# A helical minibinder against LrpC

The binder covered a patch of the HTH-type transcriptional regulator LrpC, from Alphaproteobacteria, formed by one helix, the loop after it and part of a helix later in the chain. Nonpolar side chains lay there among charged and polar ones.

Target sequence: MKVLDQTDRDIINVLAADARAPLAEIGKTVGLSGPAVGERLRRLQEAGVIEGFTARIDPEALGYTMEAIVRIKPRSKQMHAVEEMIRLEPRLTACDRVTGEDCFVARLMLVKVSELDEILLPLHERAETHTSIVKSSLIRNRLPDLDPKPNKGRKT

Starting binder, 85 residues: GRAERVFRRVEREFLEVRRYYRRLRRLGGEPDPLYEALEYAYRAYRKRYENGEYYNFRLFRELAEIFIKLAREVLRNVRRELRRR

The two are predicted to dock like this:
Amino acid sequence: MKVLDQTDRDIINVLAADARAPLAEIGKTVGLSGPAVGERLRRLQEAGVIEGFTARIDPEALGYTMEAIVRIKPRSKQMHAVEEMIRLEPRLTACDRVTGEDCFVARLMLVKVSELDEILLPLHERAETHTSIVKSSLIRNRLPDLDPKPNKGRKT
Amino acid sequence: GRAERVFRRVEREFLEVRRYYRRLRRLGGEPDPLYEALEYAYRAYRKRYENGEYYNFRLFRELAEIFIKLAREVLRNVRRELRRR
């Protein structure tokens, strides 16, 4: 079920560049008829390889001027409260719990830097926070290598 | 409208928790960090509603469902503590 052939990977690459590409145009790129592409797409979705389709929105168009990366370390006995506050904060667009010092790493969208105090202040009673403003993004939303090979080091 | 119905549901859930929590505190119960998080979340949610910040209704409702789940957890905890007294 998880084994992708090269045609599957080629289809995924076309969709990553343009999810609205017509099946016939995908087919021309990958060497299949439109209906054959459609059948492969259904299989990839049923297998969960393609999780879905959505739109990518430019936050600047919504009025956001900056993004912050916030590390959040809950104080003793505050973990669950902090988790729920994170879930309920709509300015956070991502949050992962990472290994190490029981830390959350979150991404926060801002209209003004002064909003940091409003958003983070309630957390300071329950957590230590460390905030970095994103200066630029070198890579965004790039698919990883579609054919990863675990090994002890690259030969070339 | 539909945003008002969602907000009123959130409000009802919070006020019930607050009533039991105030009773627990009067009886000497300790401050509960989860209740404090819930209370802060309610104030933020109410402010969003009052300011008309529900143009993304799907998100507005999603936050309400997360809130209500938390409110019910806090209510269960508070009622458990009240029974111990």

Along the binder's helix 2, P33 met target Q78, L34 met H80 and A81, and A37 met A81 and M85. Binder Y40 lay against M85 and P122, R48 reached P90, and E36 formed a salt bridge with R126. From helix 3, L63, I66 and L70 together covered target E84, R87, L88 and P90, while E73 hydrogen-bonded to H80.

All structures and binding effects here were computed, and only experiments could confirm them.

## I to Y at position 66, F to L at position 67

Mutating I to Y at position 66 and F to L at position 67 gave a predicted loss against the starting design. Binder I66 had rested on target R87 and L88, and F67 had grazed L88. The mutant could not be placed reliably, leaving no contacts to explain the result.

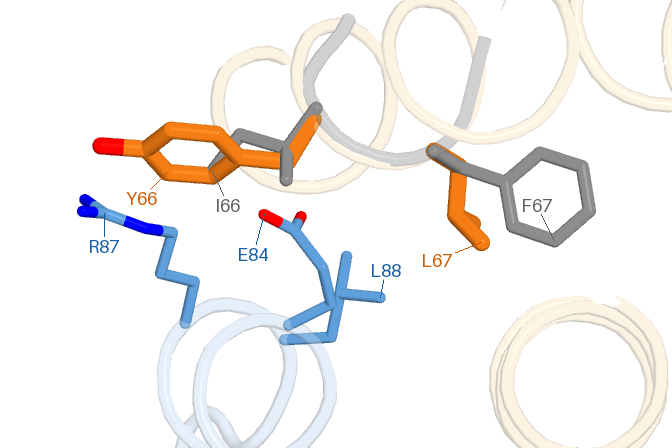
I to Y at position 66 and F to L at position 67, with old side chains gray, new ones orange and target E84, R87 and L88 blue. The close-ups each come from a single predicted structure, whose polar contacts are dashed; the text counts only contacts that most of the models share.

## A to G at position 64, I to R at position 66

The combination of A to G at position 64 and I to R at position 66 was computed to be favorable and became the current lead. Neither residue at 64 contacted the target consistently. Binder R66 kept the packing against target R87 and L88, despite bringing its positive charge near R87. Its long stem and polar tip may suit this mixed surface, though the two mutations were not tested separately.

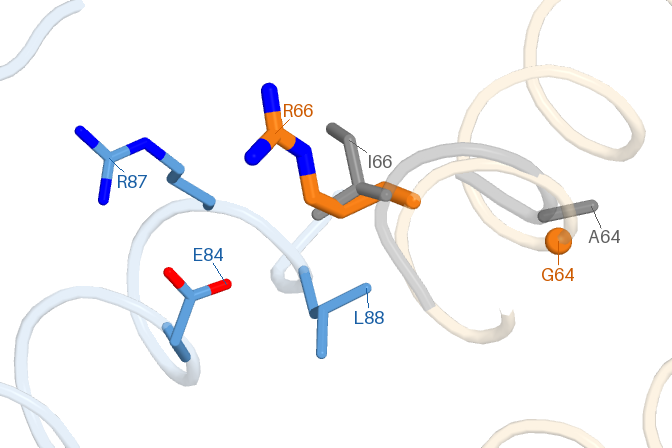
I to R at position 66 and A to G at position 64, with target E84, R87 and L88.

## Y to W at position 40

With Y to W at position 40, the design was more likely to bind, by the model, and the mutation was carried forward. Both rings lay against target M85 and P122. The larger indole probably covered these nonpolar side chains more fully.

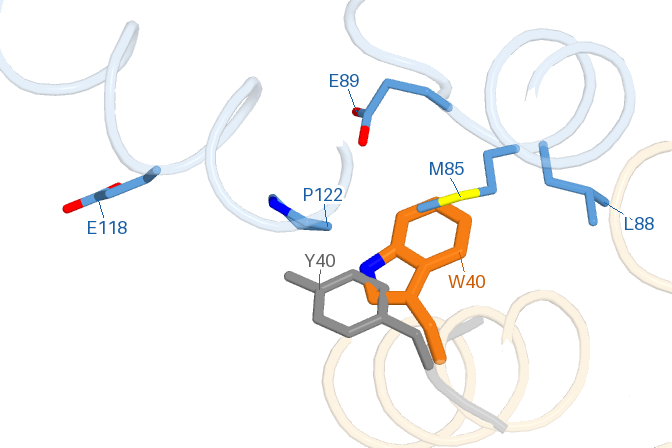
Y to W at position 40, with target M85, L88, E89, E118 and P122.

## P to K at position 33, A to G at position 37

A large predicted loss followed P to K at position 33 and A to G at position 37. Binder P33 had touched target Q78, and A37 had sat against A81 and M85. Glycine removes that methyl group and may loosen helix 2, but no dependable complex emerged, and either mutation could have been responsible.

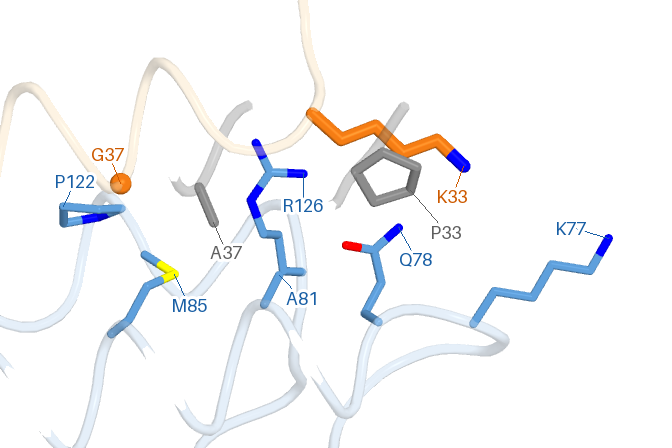
P to K at position 33 and A to G at position 37, with target Q78, A81 and M85.

## R to M at position 66

Changing R to M at position 66 was computed to be unfavorable. In the current lead, binder R66 lay against target R87 and L88 and also formed a salt bridge with E84. Methionine retained only L88. Relieving the charge repulsion with R87 apparently did not make up for the lost interactions.

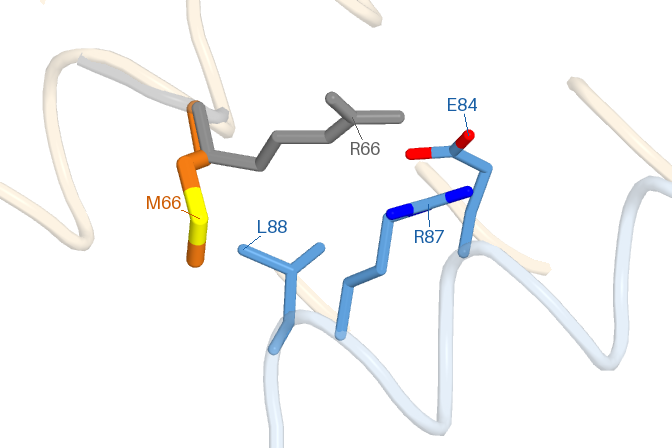
R to M at position 66, with target E84, R87 and L88.

## W to I at position 40, E to Q at position 73

The design carrying W to I at position 40 and E to Q at position 73 was much less likely to bind, by the model. Binder I40 still reached target M85 and P122, but Q73 lost the hydrogen bond to H80 and only brushed it. Binder E36 also stopped packing against target R126. Both the smaller side chain at 40 and the missing hydrogen bond could have contributed.

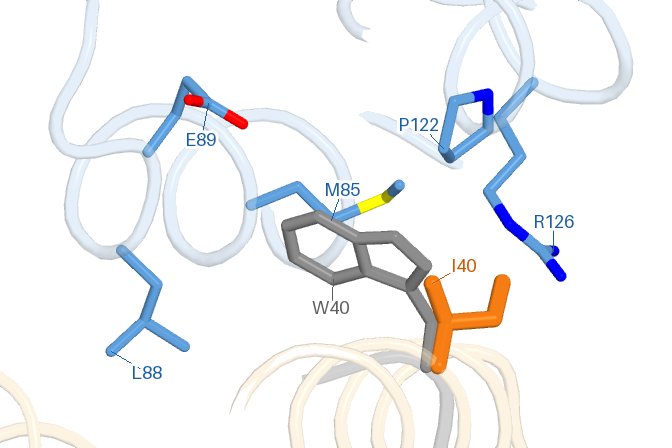
W to I at position 40, with target M85, P122 and R126.

## A to L at position 44

Mutating A to L at position 44 produced a predicted gain, and this design became the current lead. Alanine had made no consistent contact, whereas leucine lightly touched target L88, E89 and P90. Nearby, binder W40 gained packing against L88 and E89, and A41 against L88. The benefit may have come largely from better seating of this stretch of helix 2.

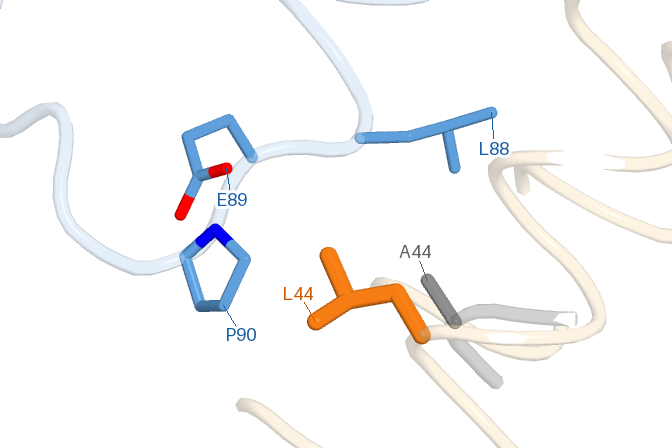
A to L at position 44, with target L88, E89 and P90.

## L to Y at position 70

The model rated L to Y at position 70 unfavorable. Tyrosine kept leucine's contact with target E84 and added L88, which binder F67 now also pressed against. However, binder W40 lost L88 and E89, suggesting that extra bulk on helix 3 came at the expense of helix 2.

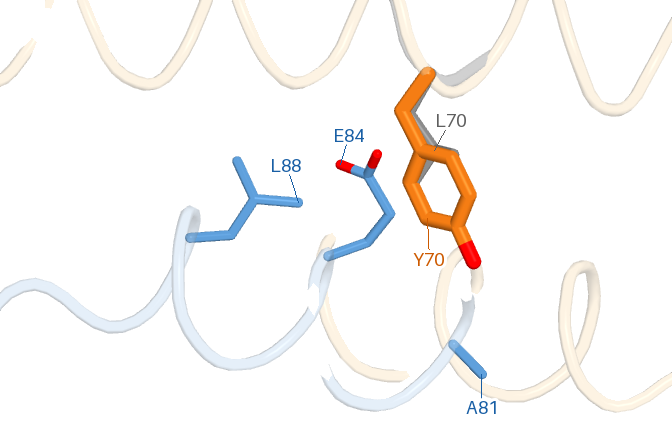
L to Y at position 70, with target A81, E84 and L88.

## L to E at position 15

Predicted binding was essentially unchanged by L to E at position 15, and the mutation was not kept. Neither side chain engaged the target from this site on helix 1, which probably explains why the new charge mattered little.

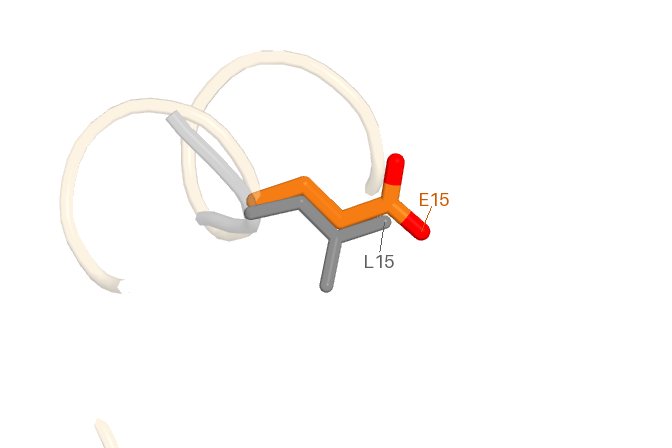
L to E at position 15, with no target residue close enough to draw.

## A to I at position 37, L to Y at position 63

Together, A to I at position 37 and L to Y at position 63 were computed to be strongly unfavorable. Binder I37 added target E84 and R126 to alanine's A81 and M85, while Y63 kept P90 but lost L88. Binder E36 was no longer near the like charge of target E125. Isoleucine may have crowded a close approach between the helices, though the loss of L88 could have mattered as much.

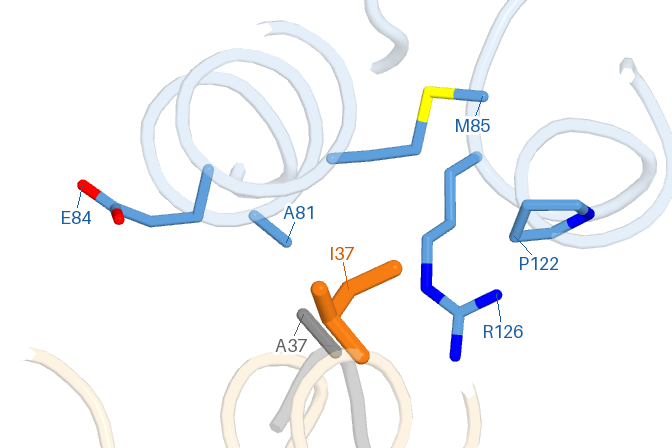
A to I at position 37, with target A81, E84, M85 and R126.

## A to I at position 41

On its own, A to I at position 41 caused a large predicted loss. Isoleucine reached target M85 as well as alanine's partner L88, and binder E36 no longer sat near target E125. Yet binder W40 again lost L88 and E89. The branched side chain probably acted as a wedge where alanine had allowed a close fit.

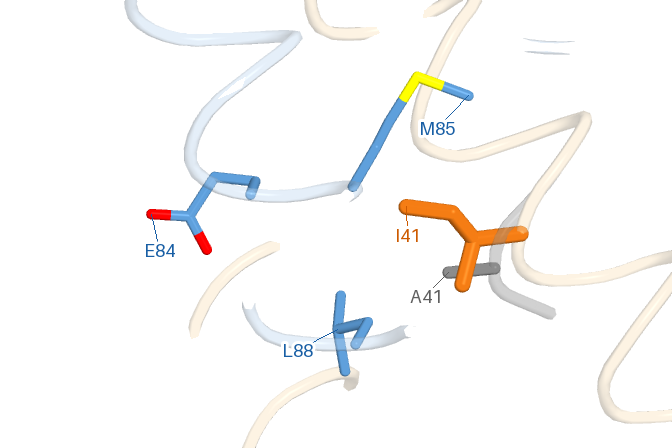
A to I at position 41, with target E84, M85 and L88.

## L to A at position 27

Changing L to A at position 27 was computed to be neutral, so the current lead stood. This helix 1 position had no consistent target contact before or after, and trimming it seemingly cost the interface nothing.

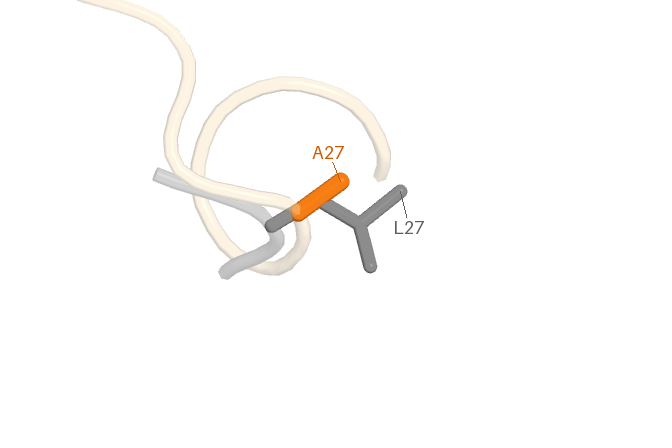
L to A at position 27, with no target residue within drawing range.

## P to R at position 33, L to I at position 59

By the model, P to R at position 33 with L to I at position 59 made the design far less likely to bind. Binder P33 had met target Q78 at one end of the patch, and L59 had skimmed P90 at the other. The mutant's placement was too uncertain to show which mutation was responsible.

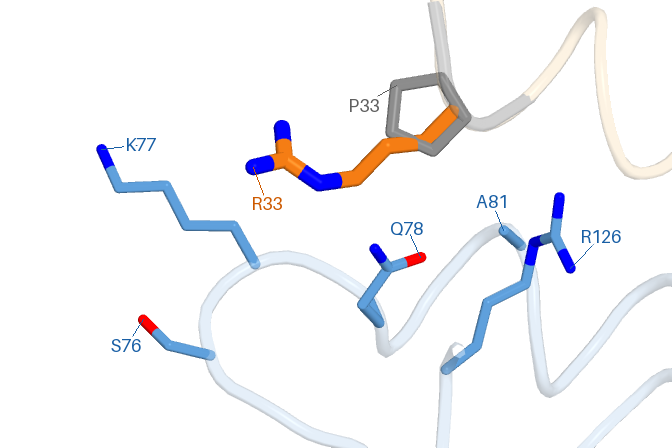
P to R at position 33, with target K77, Q78, A81 and R126.

## P to T at position 33, R to K at position 48

Pairing P to T at position 33 with R to K at position 48 gave a predicted loss. Binder T33 still touched target Q78, and K48 still touched P90, but W40, between them, lost L88 and E89. Either mutation may have subtly shifted helix 2 while preserving its own local contact.

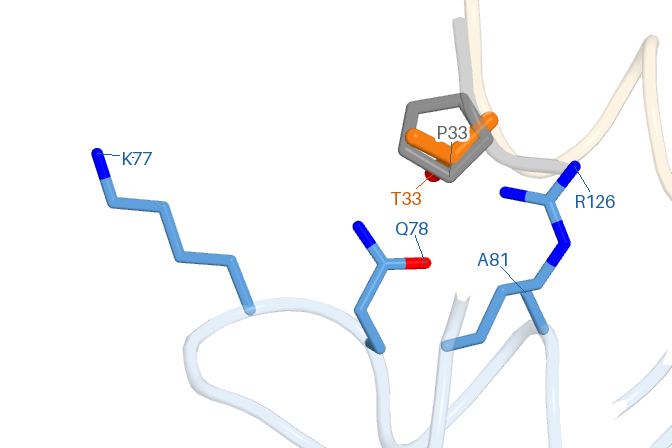
P to T at position 33, with target K77, Q78, A81 and R126.

## R to L at position 66

The mutation R to L at position 66 was unfavorable in the calculation. Binder R66 had rested on target L88 near R87, whereas leucine only grazed them. The current lead showed no salt bridge from R66 to target E84, so arginine's advantage may also lie in its reach and tolerance of solvent.

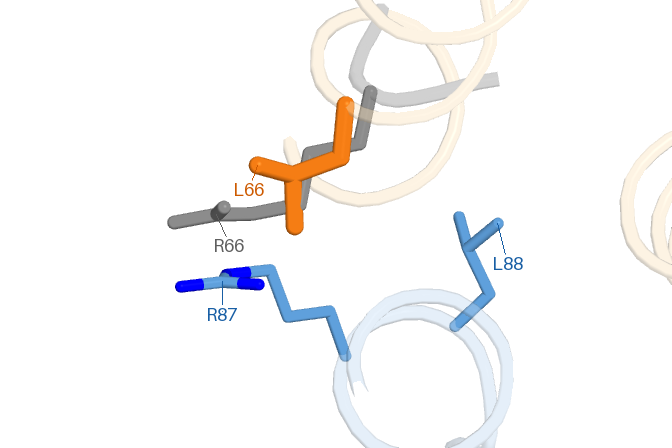
R to L at position 66, with target R87 and L88.

## L to M at position 63

With L to M at position 63, binding became less likely, by the model. Methionine met the same target residues as leucine, L88 and P90, while binder R48 came near the positive charge of target R91. That repulsion or methionine's greater flexibility might account for the result, but the contacts did not settle it.

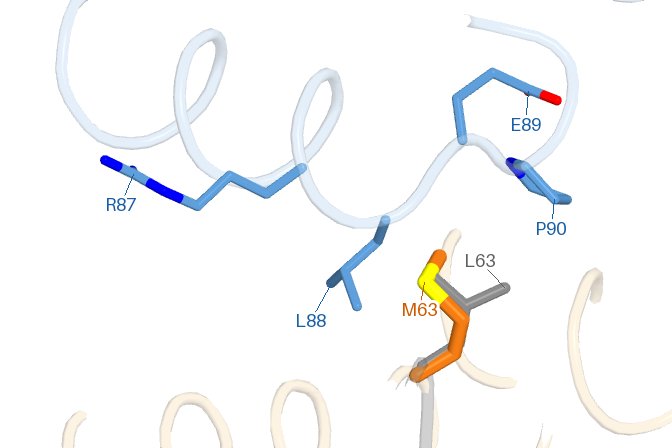
L to M at position 63, with target R87, L88, E89 and P90.

## Y to S at position 55

Mutating Y to S at position 55 brought a predicted gain and was kept. Neither residue at this binder loop position made a lasting contact with the target, so the interface offered no explanation.

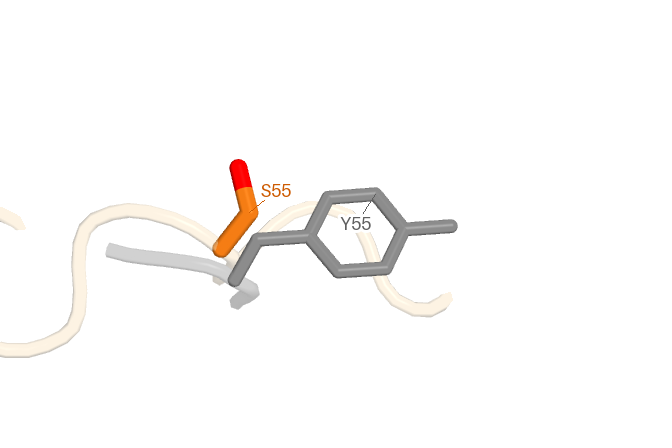
Y to S at position 55, with no target residue near enough to show.

## The resulting design and what the predictions favor

The best design overall: GRAERVFRRVEREFLEVRRYYRRLRRLGGEPDPLYEALEWAYRLYRKRYENGEYSNFRLFRELGERFIKLAREVLRNVRRELRRR

It combined Y to W at position 40, A to L at position 44, Y to S at position 55, A to G at position 64 and I to R at position 66. By the model, it was far more likely to bind than the starting design, and its interface was predicted with confidence.

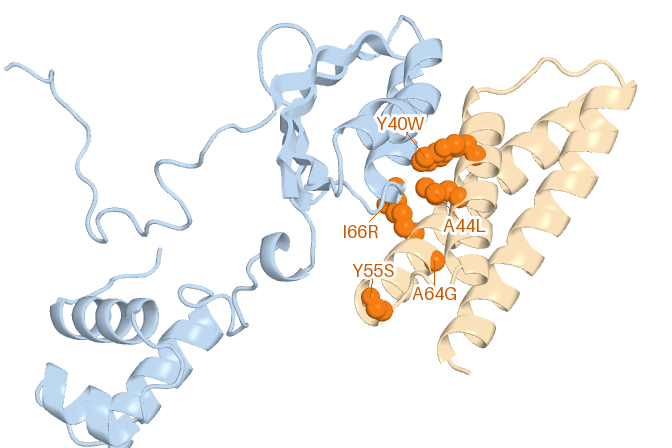
The whole final complex, with the target pale blue, the binder pale orange and the side chains that differ from the start as orange spheres.

The predictions favored a binder that covered target M85, L88, P90 and P122 with nonpolar side chains of well-matched size: a broad tryptophan at 40, leucines at 44 and 63, and a small alanine at 41. Beside target E84 and R87, they preferred leucine to tyrosine at 70, and arginine to methionine or leucine at 66. Binder E36 and E73 supplied polar links to target R126 and H80, while P33, L34 and R48 packed at the ends of the patch. The case for keeping P33, A37 and E73 rested on paired mutations, and L34 and E36 were never varied. Outside the interface, serine was favored at 55, and the helix 1 mutations made little difference.

The predictions argued against added bulk at 41 and 70, and possibly at 37, even when it created new contacts. Once binder W40 had settled against target L88 and E89, every design seen to break that packing was a predicted loss.